User: Which surface of the cell shape determination protein CcmA, from the Bacteroidota/Chlorobiota group, does this nanobody cover?

Target: MSIITAGTICEGKLRSPGSIRIEGRIVGEIVAAQTVSIGSSGEVEGNVSAKTVTVGGKVSGGVLAQEKLVFESKAVVRGDVRAAKLVIDEGALFDGKCIMSDSKGMPSQIGSEVKPDLRRPDQK

Starting nanobody: DVQLQESGGGLVQAGGSLRLSCAASGSSSPIYAVGWWRQAPGKEREFVARIGFFEPPKLADSVKGRFTISIDSAENTLALQMNRLKPEDTAVYYCFAEGLGDYWGQGTQVTVSS

This is the structural model for those sequences.
Amino acid sequence: MSIITAGTICEGKLRSPGSIRIEGRIVGEIVAAQTVSIGSSGEVEGNVSAKTVTVGGKVSGGVLAQEKLVFESKAVVRGDVRAAKLVIDEGALFDGKCIMSDSKGMPSQIGSEVKPDLRRPDQK
Amino acid sequence: DVQLQESGGGLVQAGGSLRLSCAASGSSSPIYAVGWWRQAPGKEREFVARIGFFEPPKLADSVKGRFTISIDSAENTLALQMNRLKPEDTAVYYCFAEGLGDYWGQGTQVTVSS
């Protein structure tokens, strides 16, 4: 696990074969093979990619969570997100588009990856 | 590690079409963008097309209107549909992926005859 502690500012591309915990500020791209966890002090300006992404702080940019995306109660997320599962805790703020996608391996540009036959007409 | 395998290259007459495919194997880690580059004899490798989660699809100006990049979700493969091919499209075409690293395929030869 890699940890970016509070007060740290990193600009560039951060890539990890494991998990990353962010309590500082990142400007750029974050890619983890497992989990990216953005704590309540954490701030990201740019794109985040992982199997699981948990947001407790601020993200401005895109988020790809192959399996699960969680917005905790103090999360502020501005940008577009893609996830197979999305959990939004009470209090979280999200301003953007969400595409529900089970995209393993290759990225998909088609939002219809989500299986819409379960939705009701008045959704959203 | 991610391994990329191209297929679909070959010899075609000018004006014809080819469809290239690329399959990824060897890793479950996130890949957030994929694309195609090409290298003609005696030239540097040049960008052809890219598709990803965070940006709209992008094509090089020289192939806009003729080439289409797409992902086949059922097969989990990247495709490049090449229409109205010209002799200057002759090159080795490389699949490229961005994720935990930058990954390249071995390339597939496309030859367009007059």

Advisor: It covers a strand face that includes target R15, V31, N47, L64 and R82, along with a loop around target M106 and P107. The structures and binding outcomes discussed here are computational estimates, and none has been measured. Positions run sequentially along each chain, with no antibody numbering scheme. Each step is compared with the parent sequence, the best design up to that point.

User: In which direction does G to D at position 99 push binding?

Advisor: Sharply downward, by prediction. In the parent sequence, this CDR3 glycine hydrogen bonds through its backbone to target R15. An acid might seem a good partner for arginine, but the variant has no reliable placement on the target and is dropped.

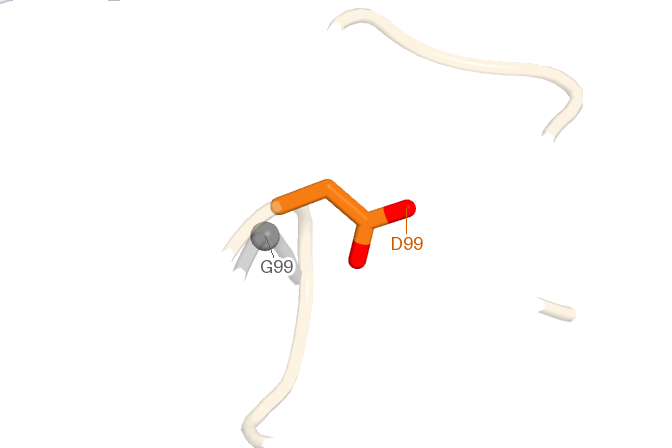
G to D at position 99, with the old side chain gray and the new one orange; target residues, blue in close-ups, are too distant to appear. Here and below, any dashes link polar atoms that lie close in one sampled model; only those that persist from model to model count as bonds in the text.

User: Is the variant with S to W at position 28, A to R at position 33 and P to E at position 57 predicted to bind more strongly?

Advisor: No, it appears comparable. In CDR1, W28 trades a light touch on target K51 and Q66 for packing against M106, and R33 forms a salt bridge with target E29. In CDR2, E57 only grazes target Q109, as the proline did. Neighbouring contacts come and go, perhaps offsetting the gains, and the parent sequence stays.

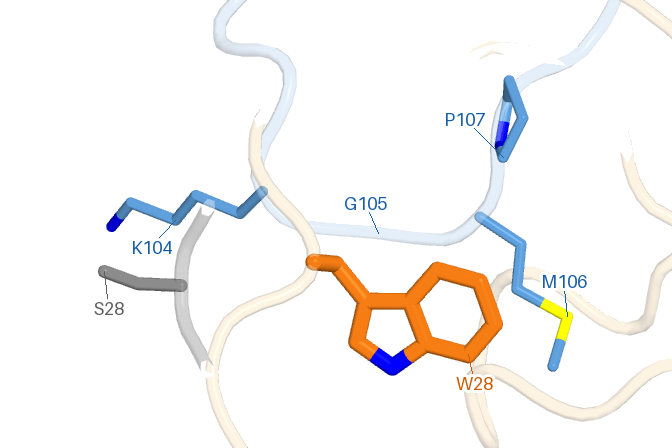
S to W at position 28 by target K104 through P107, with the old binder overlaid on the new pose.

User: I only have budget for variants that improve binding. Does V to Y at position 34, with G to W at position 52 and F to K at position 53, qualify?

Advisor: It doesn't; predicted binding falls steeply. In the parent sequence, V34 in CDR1 rests on target M106 and P107. In CDR2, G52 skims target P107 and Q109, while F53 lies against L64, R82, P107 and S108. The variant finds no convincing fit. Crowding or a charge in a hydrophobic spot could be responsible, but no substitution can be singled out.

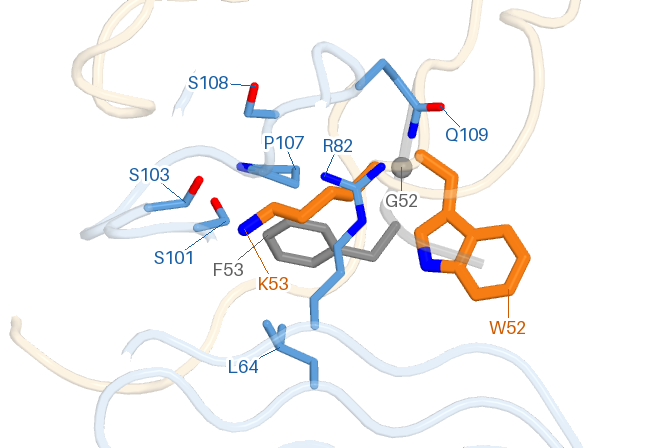
F to K at position 53 and G to W at position 52, overlaid on the earlier pose near target L64, R82 and P107.

User: Does binding survive G to H at position 99 intact?

Advisor: No, it is predicted to weaken greatly. The glycine's backbone bond to target R15 gives way to a complex too uncertain to interpret. Histidine fares like aspartate, so negative charge alone is unlikely to be the problem.

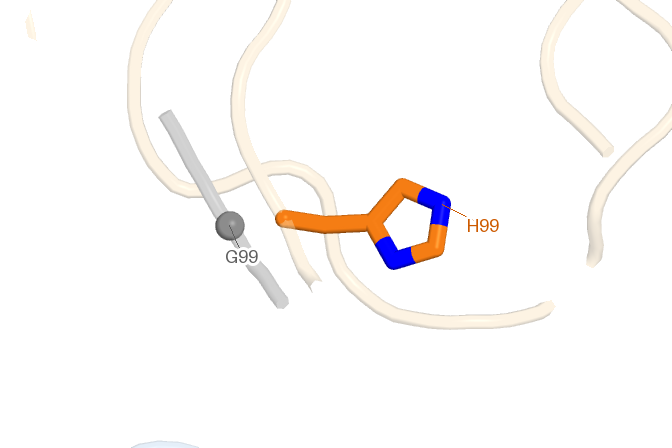
G to H at position 99, with no target residue near enough to draw.

User: Which way does F to I at position 53 push binding?

Advisor: Nowhere; the prediction stays about level. I53 keeps target L64 and P107, gives up R82 and S108, and gains packing and a backbone hydrogen bond with I110. A nonaromatic hydrophobic side chain apparently suffices, though the parent sequence retains F53.

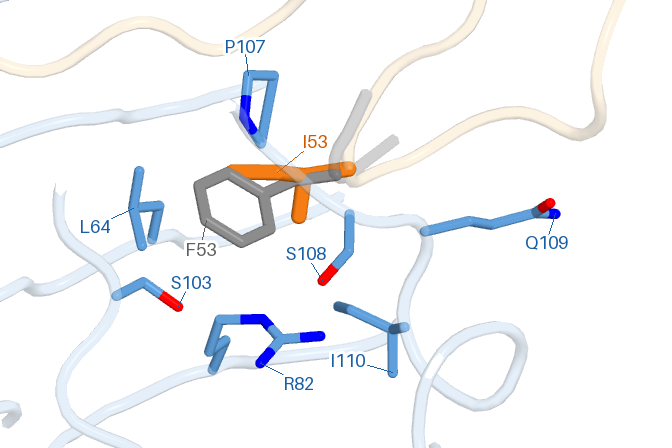
F to I at position 53 among target L64, R82, P107 and I110.

User: Is the variant with F to H at position 53 predicted to bind more strongly?

Advisor: No, it appears to bind more weakly. The nanobody adopts a different pose, with H53 against target V31 instead of the patch around L64 and P107. Since isoleucine is tolerated, hydrophobicity probably matters more here than having a ring.

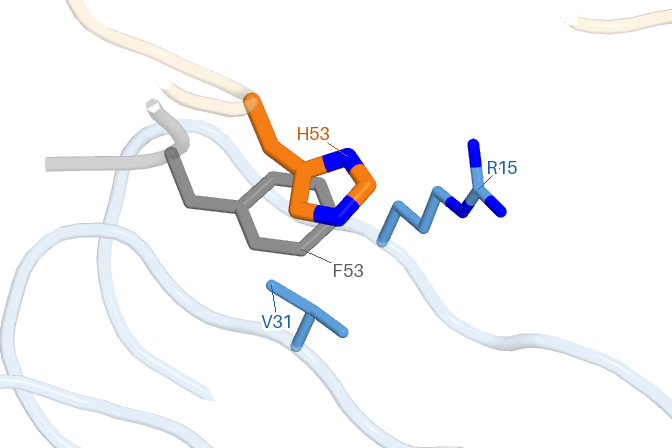
F to H at position 53 near target R15 and V31, with the old binder overlaid on the new pose.

User: Does F to Q at position 54 qualify for my budget?

Advisor: It doesn't; computed binding goes far down. F54 in CDR2 covers target N47, G62, V63 and L64, and with glutamine no dependable pose emerges. A flexible polar side chain is probably a poor substitute for a flat ring on this largely nonpolar patch.

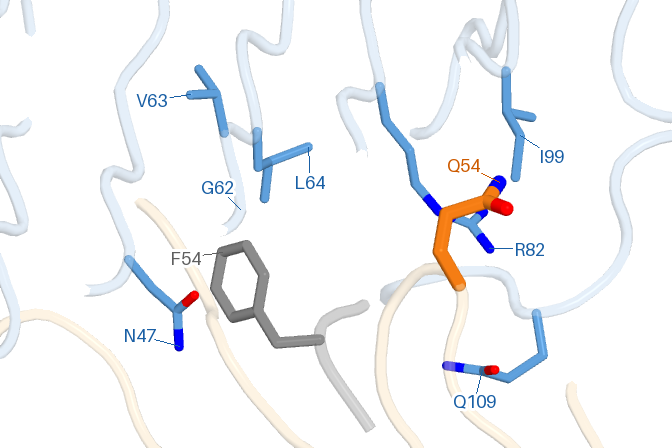
F to Q at position 54, overlaid on the earlier pose by target N47, G62, V63 and L64.

User: Does binding survive G to W at position 101 intact?

Advisor: No, it weakens in the model. G101 in CDR3 only brushes target R15, whereas W101 lies against target I99 in a changed pose. The original arrangement may have trouble accommodating so large a ring.

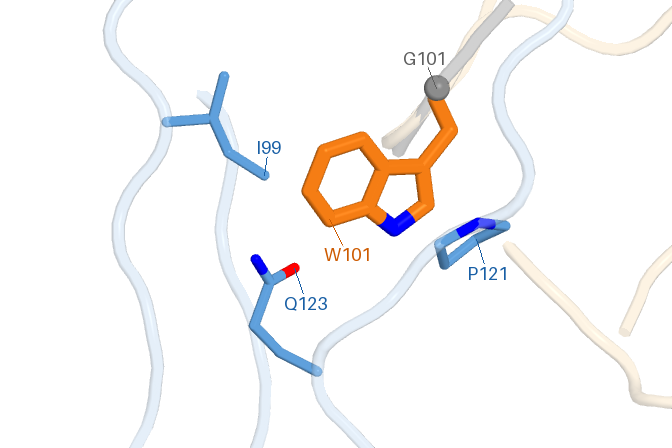
G to W at position 101 near target I99, P121 and Q123, with the old binder overlaid on the new pose.

User: In which direction do S to I at position 28, A to G at position 33 and F to W at position 54 together push binding?

Advisor: Downward, by prediction. Binder position 28 still just reaches target K51 and Q66, position 33 still skims P107, and W54 covers the same residues as F54. The contacts don't explain the decline, and it cannot be pinned on the tryptophan alone.

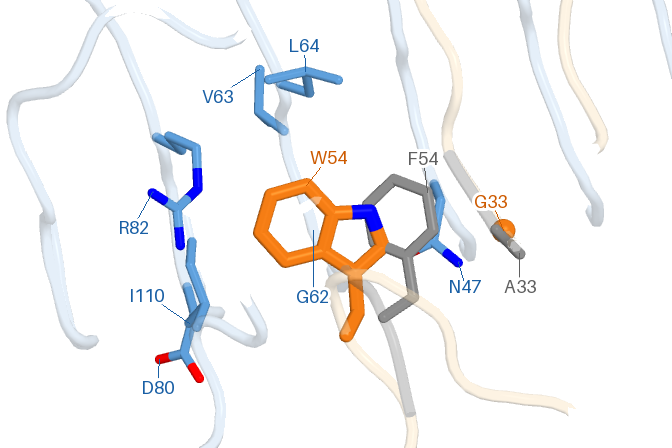
F to W at position 54 and A to G at position 33, with target N47, G62, L64 and R82.

User: Is the variant with A to E at position 33 predicted to bind more strongly?

Advisor: Yes, it appears to, and it becomes the parent sequence. This CDR1 position makes only glancing contact with target P107 both before and after, so the contacts leave the gain unexplained.

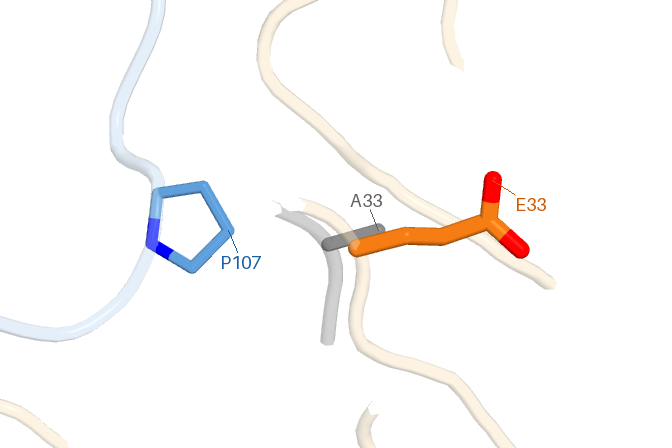
A to E at position 33 beside target P107.

User: Does P to G at position 57 earn a place in my budget?

Advisor: It doesn't; expected binding goes down. P57 in CDR2 grazes target V114, while glycine has no consistent partner. Elsewhere, binder A24 gains contact with target M106, and binder G99 loses its bond to R15. Loop flexibility may be the cost, although the earlier combination containing E57 suggests proline is not essential.

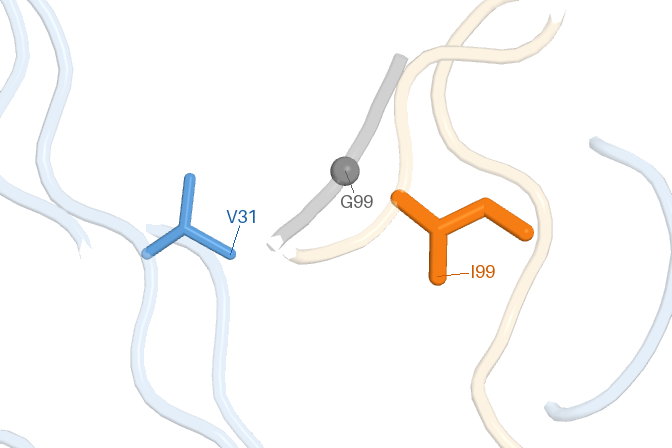
P to G at position 57 near target G111 through V114.

User: Does binding survive F to Y at position 53 intact?

Advisor: The order needs correcting first: G to I at position 99 comes just before the position 57 step, on the same E33 parent sequence. It is predicted to weaken binding severely. Where glycine offers a backbone bond to target R15, isoleucine leaves no trustworthy pose, so a hydrophobic replacement does no better than the polar ones.

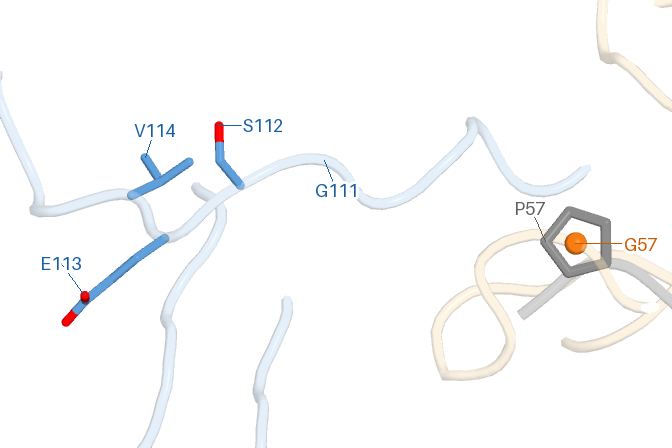
P to G at position 57, the step that follows it, with target G111, S112, E113 and V114.

User: Then in which direction does F to Y at position 53 push binding?

Advisor: Upward, by prediction, so Y53 joins E33 in the parent sequence. Tyrosine keeps the ring's contacts with target L64, R82, S103 and P107 and adds S108. It plausibly preserves hydrophobic packing while presenting a hydroxyl to the polar rim of the patch.

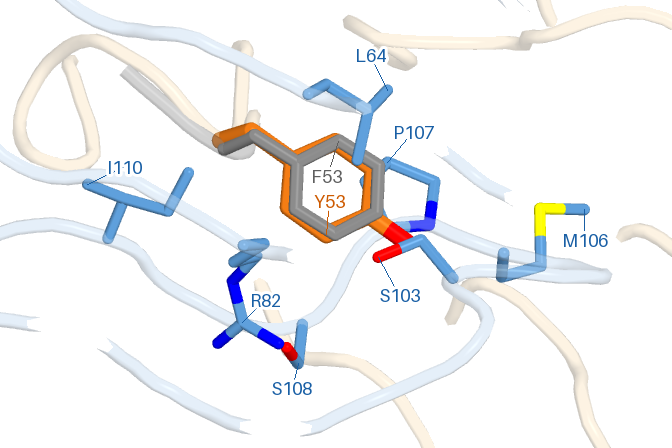
F to Y at position 53 among target L64, R82, S103, P107 and S108.

User: Is the variant with F to G at position 54 predicted to bind more strongly?

Advisor: No, it appears to bind far more weakly. Glycine removes the ring covering target N47, G62, V63 and L64, and the nanobody cannot be placed reliably. Together with the glutamine result, this suggests that F54 is an anchor.

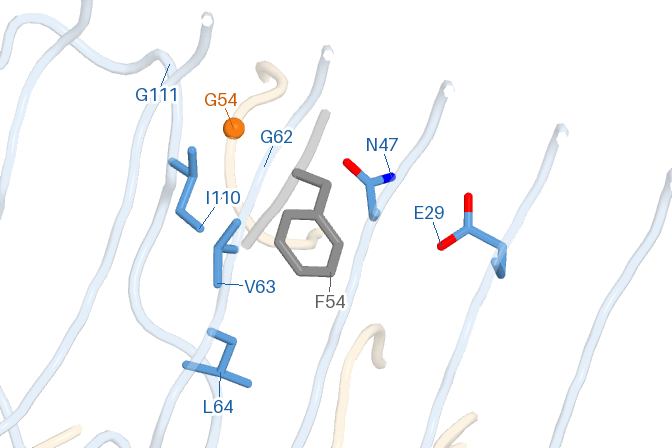
F to G at position 54, overlaid on the earlier pose near target N47, G62, V63 and L64.

User: Does S to A at position 29, with Y to I at position 32 and G to R at position 52, qualify for my budget?

Advisor: It qualifies; predicted binding goes up, and all three carry forward. In CDR1, A29 moves from grazing target Q66 to resting on A33, and I32 keeps target V31 while adding E29. In CDR2, R52 forms a salt bridge with target E29, where glycine only skimmed P107 and Q109. Binder P30 and F54 extend their packing, although binder S28 and G99 lose backbone hydrogen bonds. The credit belongs to the set.

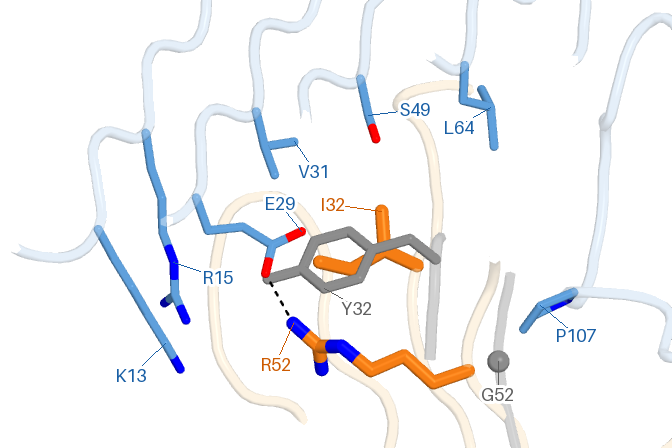
Y to I at position 32 and G to R at position 52, with target R15, E29 and V31.

User: Does binding survive G to L at position 99 intact?

Advisor: No, modelled binding weakens greatly. Leucine, like glycine here, hardly reaches target R15 and V31, while binder I32 loses target E29 amid other small shifts. These contacts explain little. Since every replacement at this position fares badly, CDR3 may need glycine's small size or backbone freedom.

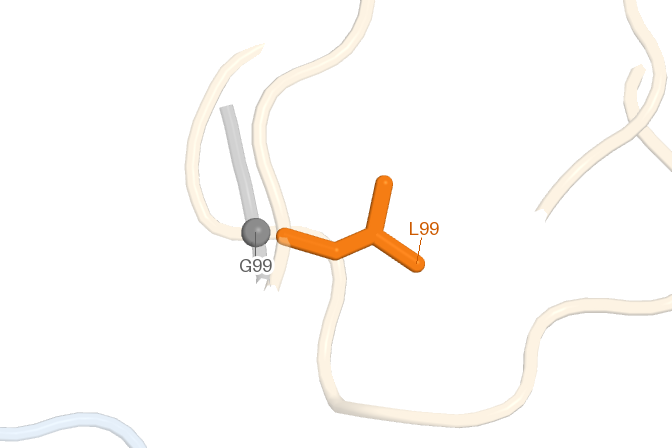
G to L at position 99, with no target residue close enough to show.

User: Which design comes out best, and what does this target want?

Advisor: The best carries A29, I32, E33, R52 and Y53, and is predicted to bind far better than the start: DVQLQESGGGLVQAGGSLRLSCAASGSSAPIIEVGWWRQAPGKEREFVARIRYFEPPKLADSVKGRFTISIDSAENTLALQMNRLKPEDTAVYYCFAEGLGDYWGQGTQVTVSS

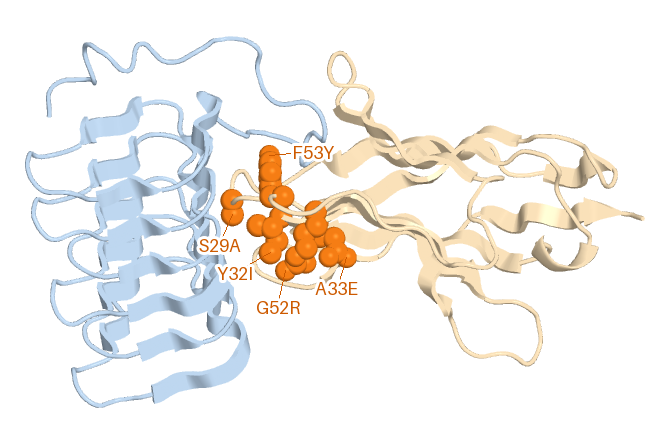
The final complex, with the target pale blue, the binder pale orange and side chains that differ from the start as orange spheres.

The predictions favor a hydrophobic pair in CDR2: F54 on the strand face around target L64, and position 53, preferably tyrosine, between that face and target P107. Binder V34, I71 and L78 provide nonpolar packing for the target loop around M106, while binder P30, I32 and L100 cover the area around target S49 and V31.

Complementary charges accompany this packing, with binder R52 meeting target E29, E98 meeting K13 and R15, and D102 meeting R15, though none is tested alone. Binder E33 is favored without a clear contact to explain it.

The predictions argue against replacing binder G99, putting glutamine or glycine at 54, or introducing histidine at 53, glycine at 57 or tryptophan at 101.